# Interface edits in a minibinder against a Bacteroidota nucleotidyltransferase domain protein

The binder covered one helical face and a neighboring strand of its target, a nucleotidyltransferase domain-containing protein from Bacteroidota. Leucines, a valine and a tryptophan lay on this surface among charged side chains.

Target sequence: MKLHPYMAQRMDQLHELCRKYRVSRLYAFGSIVSGTFDVKTSDIDLQVVLLPIKDPVSKGLTLLELWDELEKLFEKKVDLLTDQPIKNPFFRKALEETKILVYDRASQEIPV

Starting minibinder, 64 residues in three helices: MSKRERLVPKLEAAFARFDRAVLAGDERGAARAKERLRELIEAADPEDAYDFVEIYREFRKRNR

All structures were computed, and each edit's effect was inferred from the predicted interface rather than measured. Each mutant was made from the current lead and compared with it.

## Ala49Val

Ala49Val, in binder helix 3, was predicted to be neutral. Neither alanine nor the larger valine kept a steady contact with the target, so the added methyl groups apparently had nothing to bury against. The starting design remained the current lead.

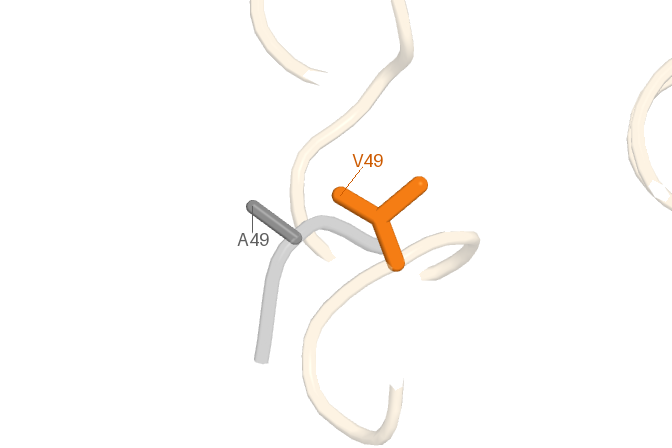
Ala49Val is shown with the old side chain in gray and the new in orange; target residues, otherwise blue, are too distant to be drawn. Throughout, dashed lines are the polar contacts of just the one model drawn; the text counts only contacts that most of the models share.

## Lys34Leu

Computed binding went down with Lys34Leu, in helix 2. The lysine had rested against target Glu65 and formed a salt bridge with it. Leucine cannot pair with a carboxylate, a likely cause, although the mutant could not be placed reliably on the target. The edit was dropped.

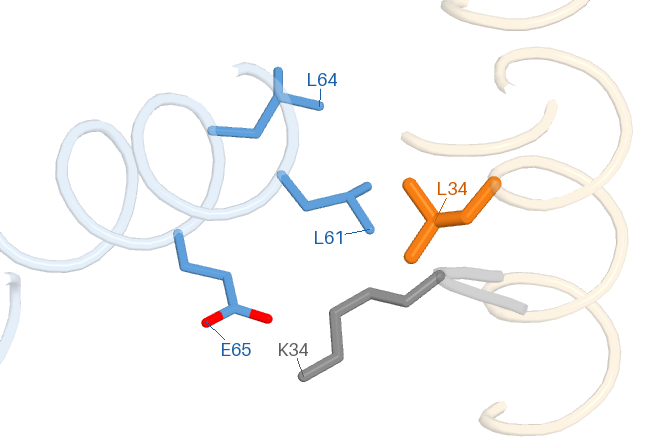
Lys34Leu is shown with target Leu61, Leu64 and Glu65.

## Val22Ser

Val22Ser, in helix 1, left predicted affinity about the same. Valine had leaned against target Asp68, whereas the smaller serine only grazed it. A hydroxyl can donate a hydrogen bond to aspartate, but none appeared in this model. The current lead kept valine.

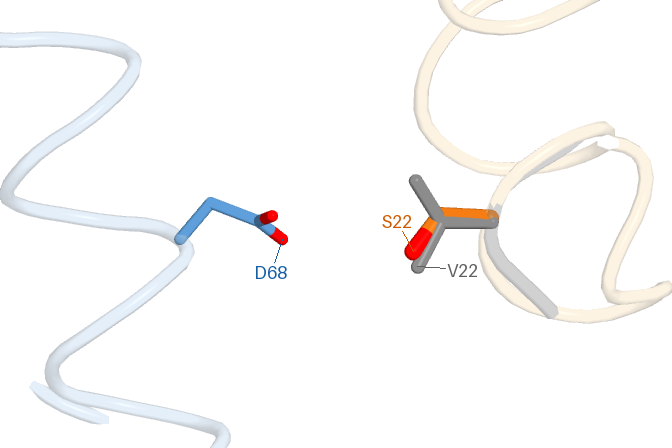
Val22Ser is shown beside target Asp68, with the old binder laid onto the new pose.

## Arg60Asn

The helix 3 mutant Arg60Asn underperformed in silico. Arginine had lain against target Trp67 while forming a salt bridge with target Glu71. Short, neutral asparagine probably could not do both jobs, though the mutant's placement was too uncertain to read contacts from. It was set aside.

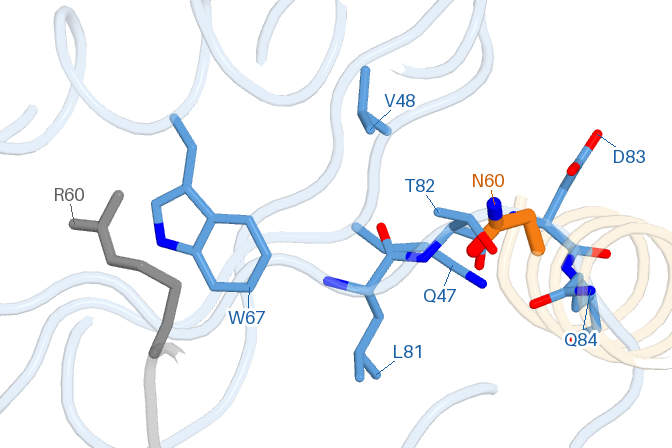
Arg60Asn is laid onto the earlier design's pose, with target residues including Trp67, Leu81 and Thr82.

## Arg60Val

With Arg60Val, the modelled interaction got weaker, and no dependable binding geometry emerged. Valine is nonpolar but lacks the reach and charge that let arginine meet target Trp67 and Glu71 together. Since neither a short polar nor a short nonpolar residue matched it, length and charge seemed to matter. Binder Arg60 stayed.

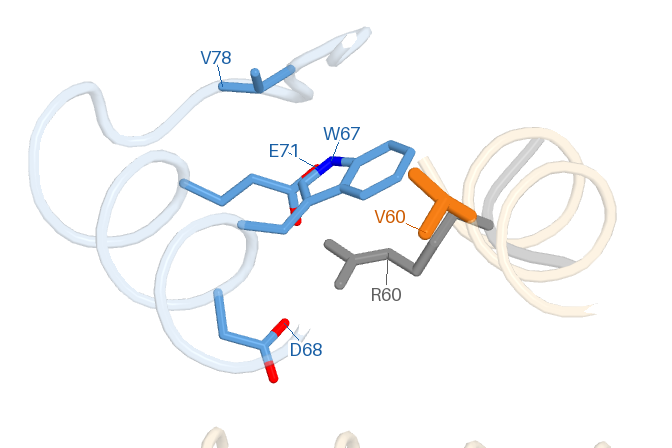
Arg60Val is laid onto the earlier design's pose, with target Trp67, Asp68, Glu71 and Val78.

## Ala30Lys

Predicted affinity increased greatly with Ala30Lys, in helix 2. Neither the alanine nor the lysine held a steady target contact, so direct contacts did not explain the gain. Elsewhere, binder Arg38 gained a hydrogen bond to target Ser58, binder Val53 met target Gly60, and binder Arg57 hydrogen-bonded to the backbone of target Leu80. Longer-range attraction to the acidic target Asp68 and Glu69 may have helped seat the binder. This mutant became the current lead.

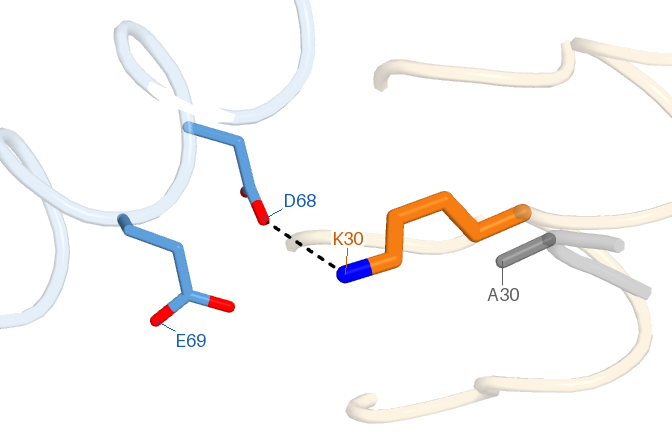
Ala30Lys is shown with target Asp68 and Glu69.

## Lys34Val

Lys34Val was predicted to be deleterious. It traded the salt bridge with target Glu65 for a nonpolar contact with target Leu61, and the binder's hydrogen bonds to target Ser58 and Leu80 disappeared. The new packing apparently did not make up for the lost polar interactions, so the lysine was retained.

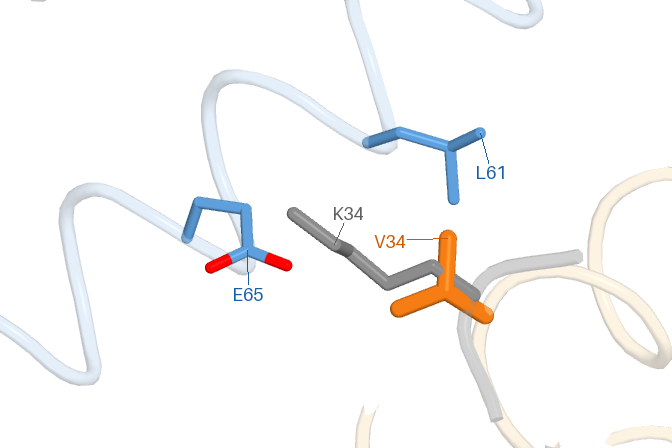
Lys34Val is shown with target Leu61 and Glu65.

## Val53His

Val53His, in helix 3, outperformed the current lead in silico. Valine had touched target Gly60 and Leu64. Histidine instead fitted against target Leu63, Trp67, Leu80 and Thr82, and hydrogen-bonded to the Leu80 backbone. A flat ring with polar nitrogens plausibly suited this junction of helix and strand, where nonpolar side chains bordered an available backbone group.

Binder Ile41 and Glu42 also gained contacts with target Pro56 and Val57, respectively. Binder Phe15 left target Leu64, and binder Arg38 lost its polar links to target Asp55 and Ser58. The edit was carried forward with Ala30Lys.

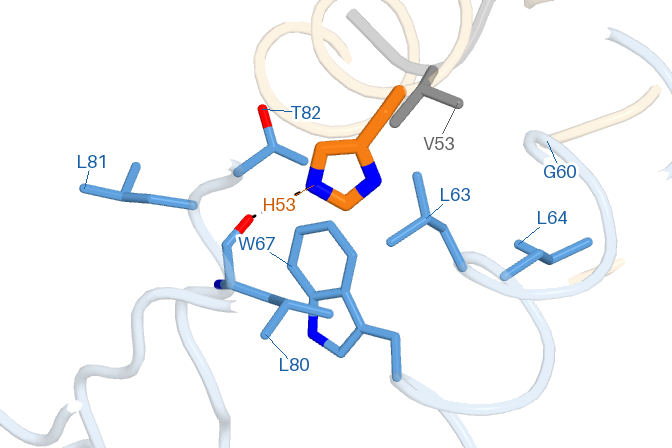
Val53His is shown with target Gly60, Leu63, Leu64, Trp67, Leu80, Leu81 and Thr82.

## His53Leu

Computed binding went down sharply with His53Leu. Of the histidine's target partners, leucine kept only Leu63, giving up Trp67, Thr82 and Leu80 with its backbone hydrogen bond. Binder Phe52 gained a contact with target Gly60, while binder Ile41 and Glu42 lost theirs with target Pro56 and Val57. Hydrophobic bulk alone seemed insufficient, and histidine stayed.

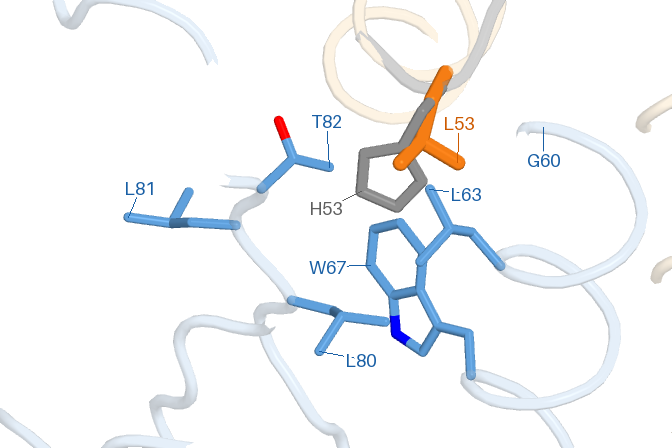
His53Leu is shown with target residues including Leu63, Trp67, Leu80 and Thr82.

## Arg57Leu

Arg57Leu, in helix 3, made the modelled interaction much weaker. Arginine had stretched along target Trp67 and Leu81 and formed a salt bridge with Asp79 on the target strand. The mutant's position on the target was uncertain, but leucine's shorter reach and lack of charge were plausible causes. The edit was not kept.

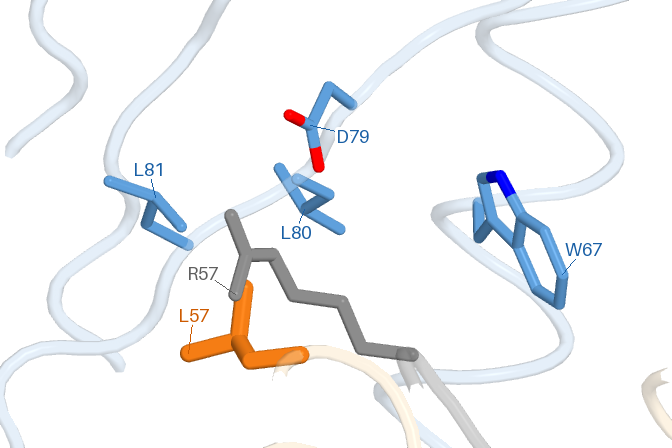
Arg57Leu is shown with target Trp67, Asp79, Leu80 and Leu81.

## Glu42Leu

Glu42Leu, in helix 2, was predicted to be strongly deleterious. Both glutamate and leucine touched target Val57, so the contacts did not explain the result. A nonpolar neighbor was not enough to make leucine a suitable replacement, and the current lead kept glutamate.

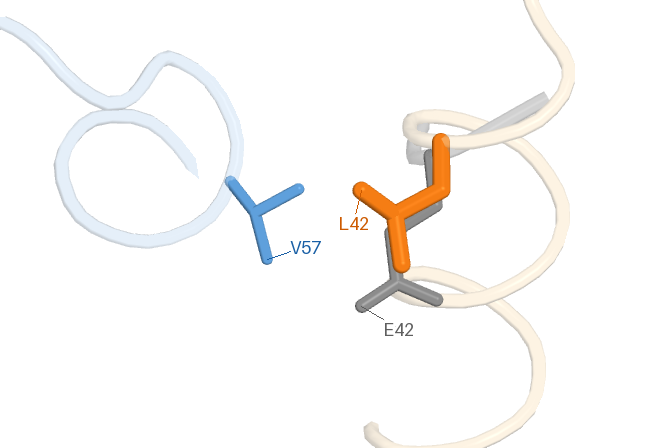
Glu42Leu is shown beside target Val57.

## Arg57Asn

With Arg57Asn, predicted affinity decreased steeply, and the complex could not be modelled with confidence. Asparagine is polar, but it cannot form a salt bridge with target Asp79 and was probably too short to span target Trp67 and Leu81. Like leucine, it fell well short of arginine and was dropped.

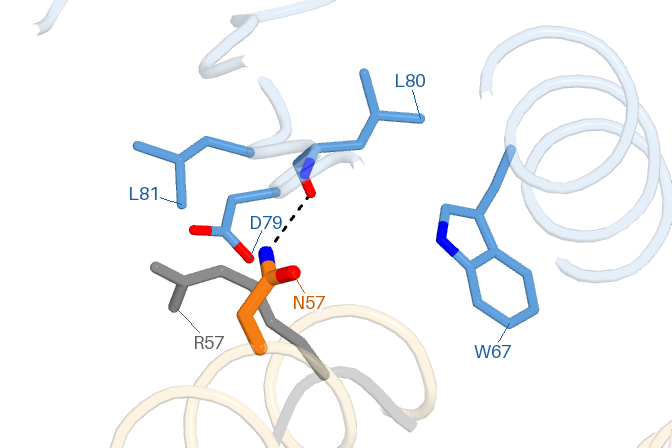
Arg57Asn is shown with target Trp67, Asp79, Leu80 and Leu81.

## Val22Ser alongside binder Lys30 and His53

Made on the current lead, Val22Ser outperformed it in silico by a wide margin. Where valine had simply rested against target Asp68, serine now formed a hydrogen bond, giving the carboxylate a polar partner in place of a nonpolar one.

The same edit had been neutral in the starting design. The intervening Ala30Lys and Val53His edits may have brought helix 1 into a suitable geometry, though their roles were not separated. The mutant carrying all three edits became the current lead.

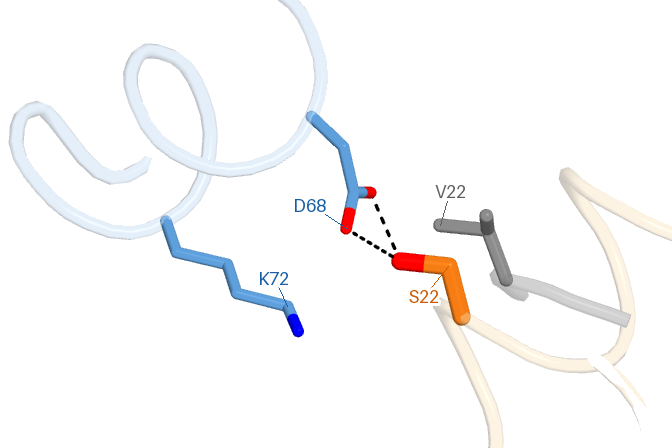
Val22Ser is shown with target Asp68 and Lys72.

## Tyr50Phe

Tyr50Phe, in helix 3, lowered computed binding. Tyrosine had touched target Pro56, whereas phenylalanine had no steady partner, and binder Glu42 lost target Val57. Binder Phe18 and Lys30 gained contacts with target Glu65, and binder Asp51 hydrogen-bonded to target Gln84, but these evidently did not compensate. The hydroxyl may have helped position the ring, although it showed no hydrogen bond to the target. Tyrosine was retained.

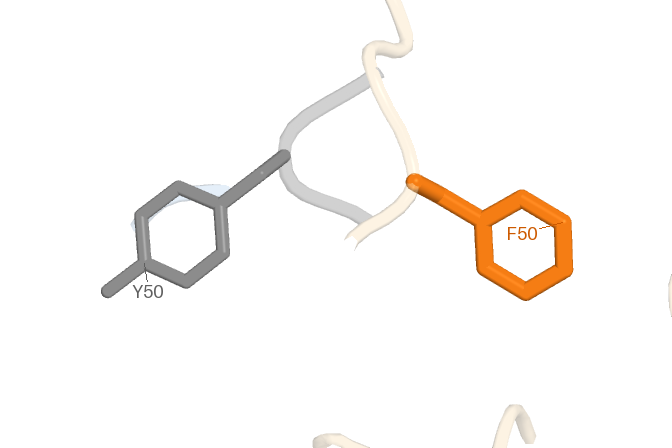
Tyr50Phe is shown with the old binder laid onto the new pose and no target residue close enough to be drawn.

## His53Phe

The modelled interaction got far weaker with His53Phe. The new ring still met target Leu63, Trp67 and Thr82, but lost both the contact and the backbone hydrogen bond with target Leu80. Binder Arg57 picked up a bond to that backbone, binder Phe15 and Phe52 gained nonpolar contacts, and binder Glu42 lost target Val57. Together with His53Leu, this suggested that histidine's polar nitrogen mattered beyond its ring shape. The edit was discarded.

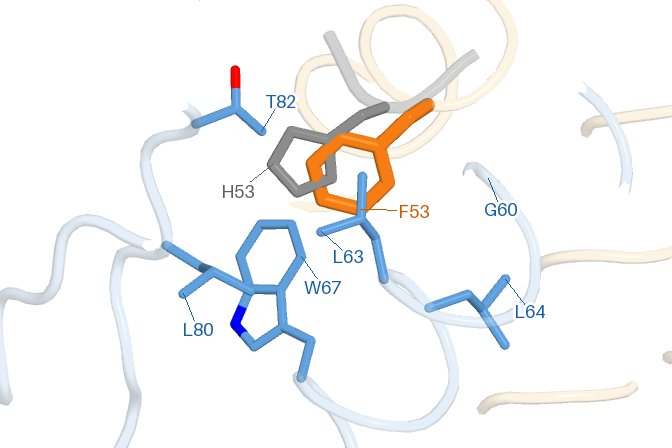
His53Phe is shown with target Gly60, Leu63, Leu64, Trp67, Leu80 and Thr82.

## Arg57Trp

Arg57Trp underperformed severely in silico. Tryptophan preserved the contacts with target Trp67 and Leu81, but replaced the salt bridge to target Asp79 with a hydrogen bond. Binder Lys61 paired with that aspartate instead, binder Phe15 met target Leu64, and binder Glu42 lost target Val57. The site seemed to need a long, positive side chain at binder position 57 itself, and arginine stayed.

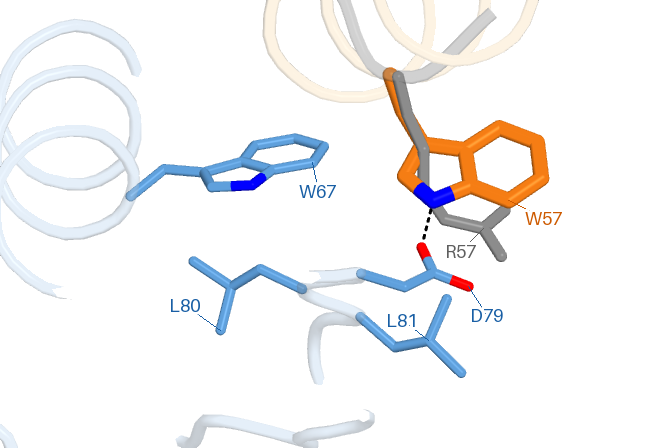
Arg57Trp is shown with target Trp67, Asp79, Leu80 and Leu81.

## Lys34Asn

Predicted affinity decreased greatly with Lys34Asn. Asparagine hydrogen-bonded to target Glu65, where lysine had supplied both packing and a salt bridge. Leucine, valine and asparagine had each removed the positive charge and each fared worse, which pointed to the ion pair as the useful feature. The current lead was unchanged.

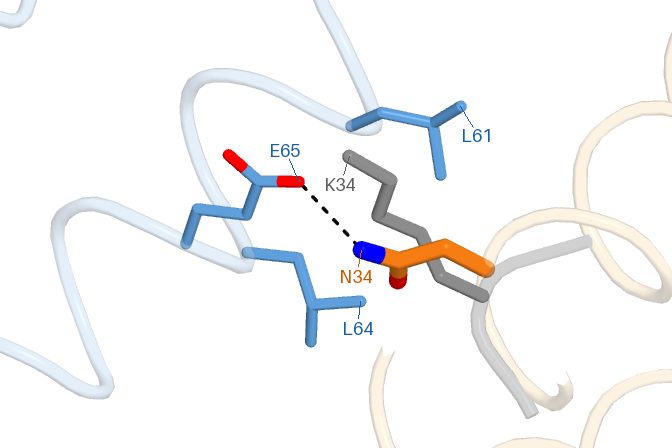
Lys34Asn is shown with target Leu61, Leu64 and Glu65.

## Tyr56Ile

Computed binding held roughly level with Tyr56Ile, in helix 3. Tyrosine had covered target Leu64 and Trp67, while isoleucine reached only Trp67. Binder Phe15 gained contacts with both, perhaps compensating for the smaller side chain, and binder Asp19 came near the like-charged target Glu71. The edit was not carried forward.

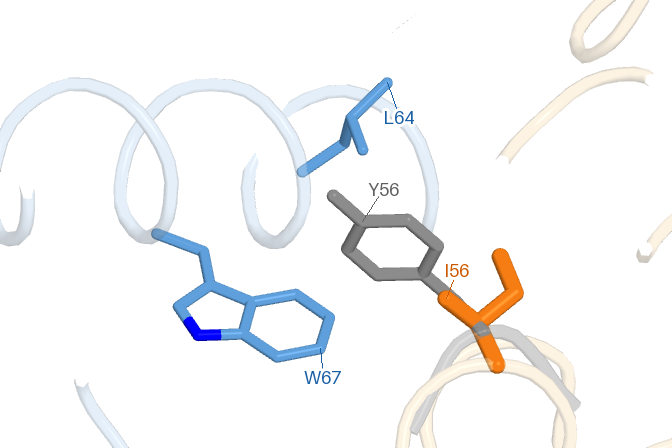
Tyr56Ile is shown with target Leu64 and Trp67.

## The design with Val22Ser, Ala30Lys and Val53His

The best design overall combined Val22Ser, Ala30Lys and Val53His. It far outperformed the starting design in silico, and its interface was predicted with confidence.

Final sequence: MSKRERLVPKLEAAFARFDRASLAGDERGKARAKERLRELIEAADPEDAYDFHEIYREFRKRNR

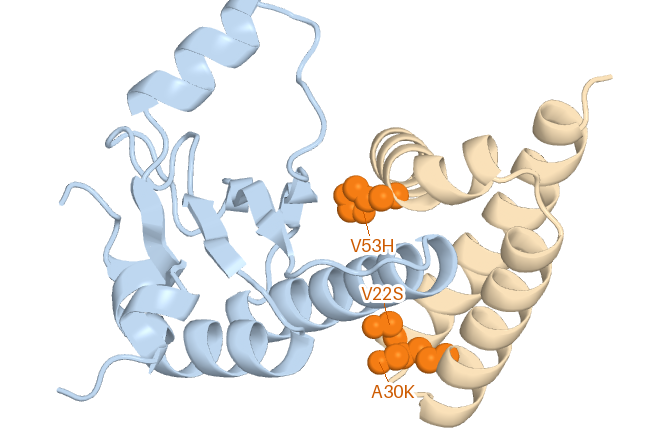
The whole final complex is shown with the target in pale blue, the binder in pale orange and the side chains that differ from the start as orange spheres.

## What this target wants from a binder

The predictions favored a binder whose helix 3 surrounded target Trp67 with side chains that could both pack and make polar bonds. Binder His53 reached the backbone of target Leu80, while binder Arg57 and Arg60 paired with target Asp79 and Glu71, respectively. Binder position 56 was more tolerant, accepting tyrosine or isoleucine.

Along the acidic side of the target helix, the models preferred lysine at binder position 34 for target Glu65, and a small hydrogen-bond donor at binder position 22 for target Asp68. That serine helped only in the design already carrying Lys30 and His53. Lysine was also favored at binder position 30, where it formed a salt bridge with target Asp68 in the final model despite lying near target Lys72. Beside target Val57 and Pro56, binder Glu42 and Tyr50 were each preferred to the one alternative tried, for less clear reasons.

The predictions argued against uncharged replacements at binder positions 34, 57 and 60, and against purely nonpolar ones at position 53. Even where a substitute kept much of the packing or offered a neutral hydrogen bond in place of a salt bridge, predicted affinity decreased.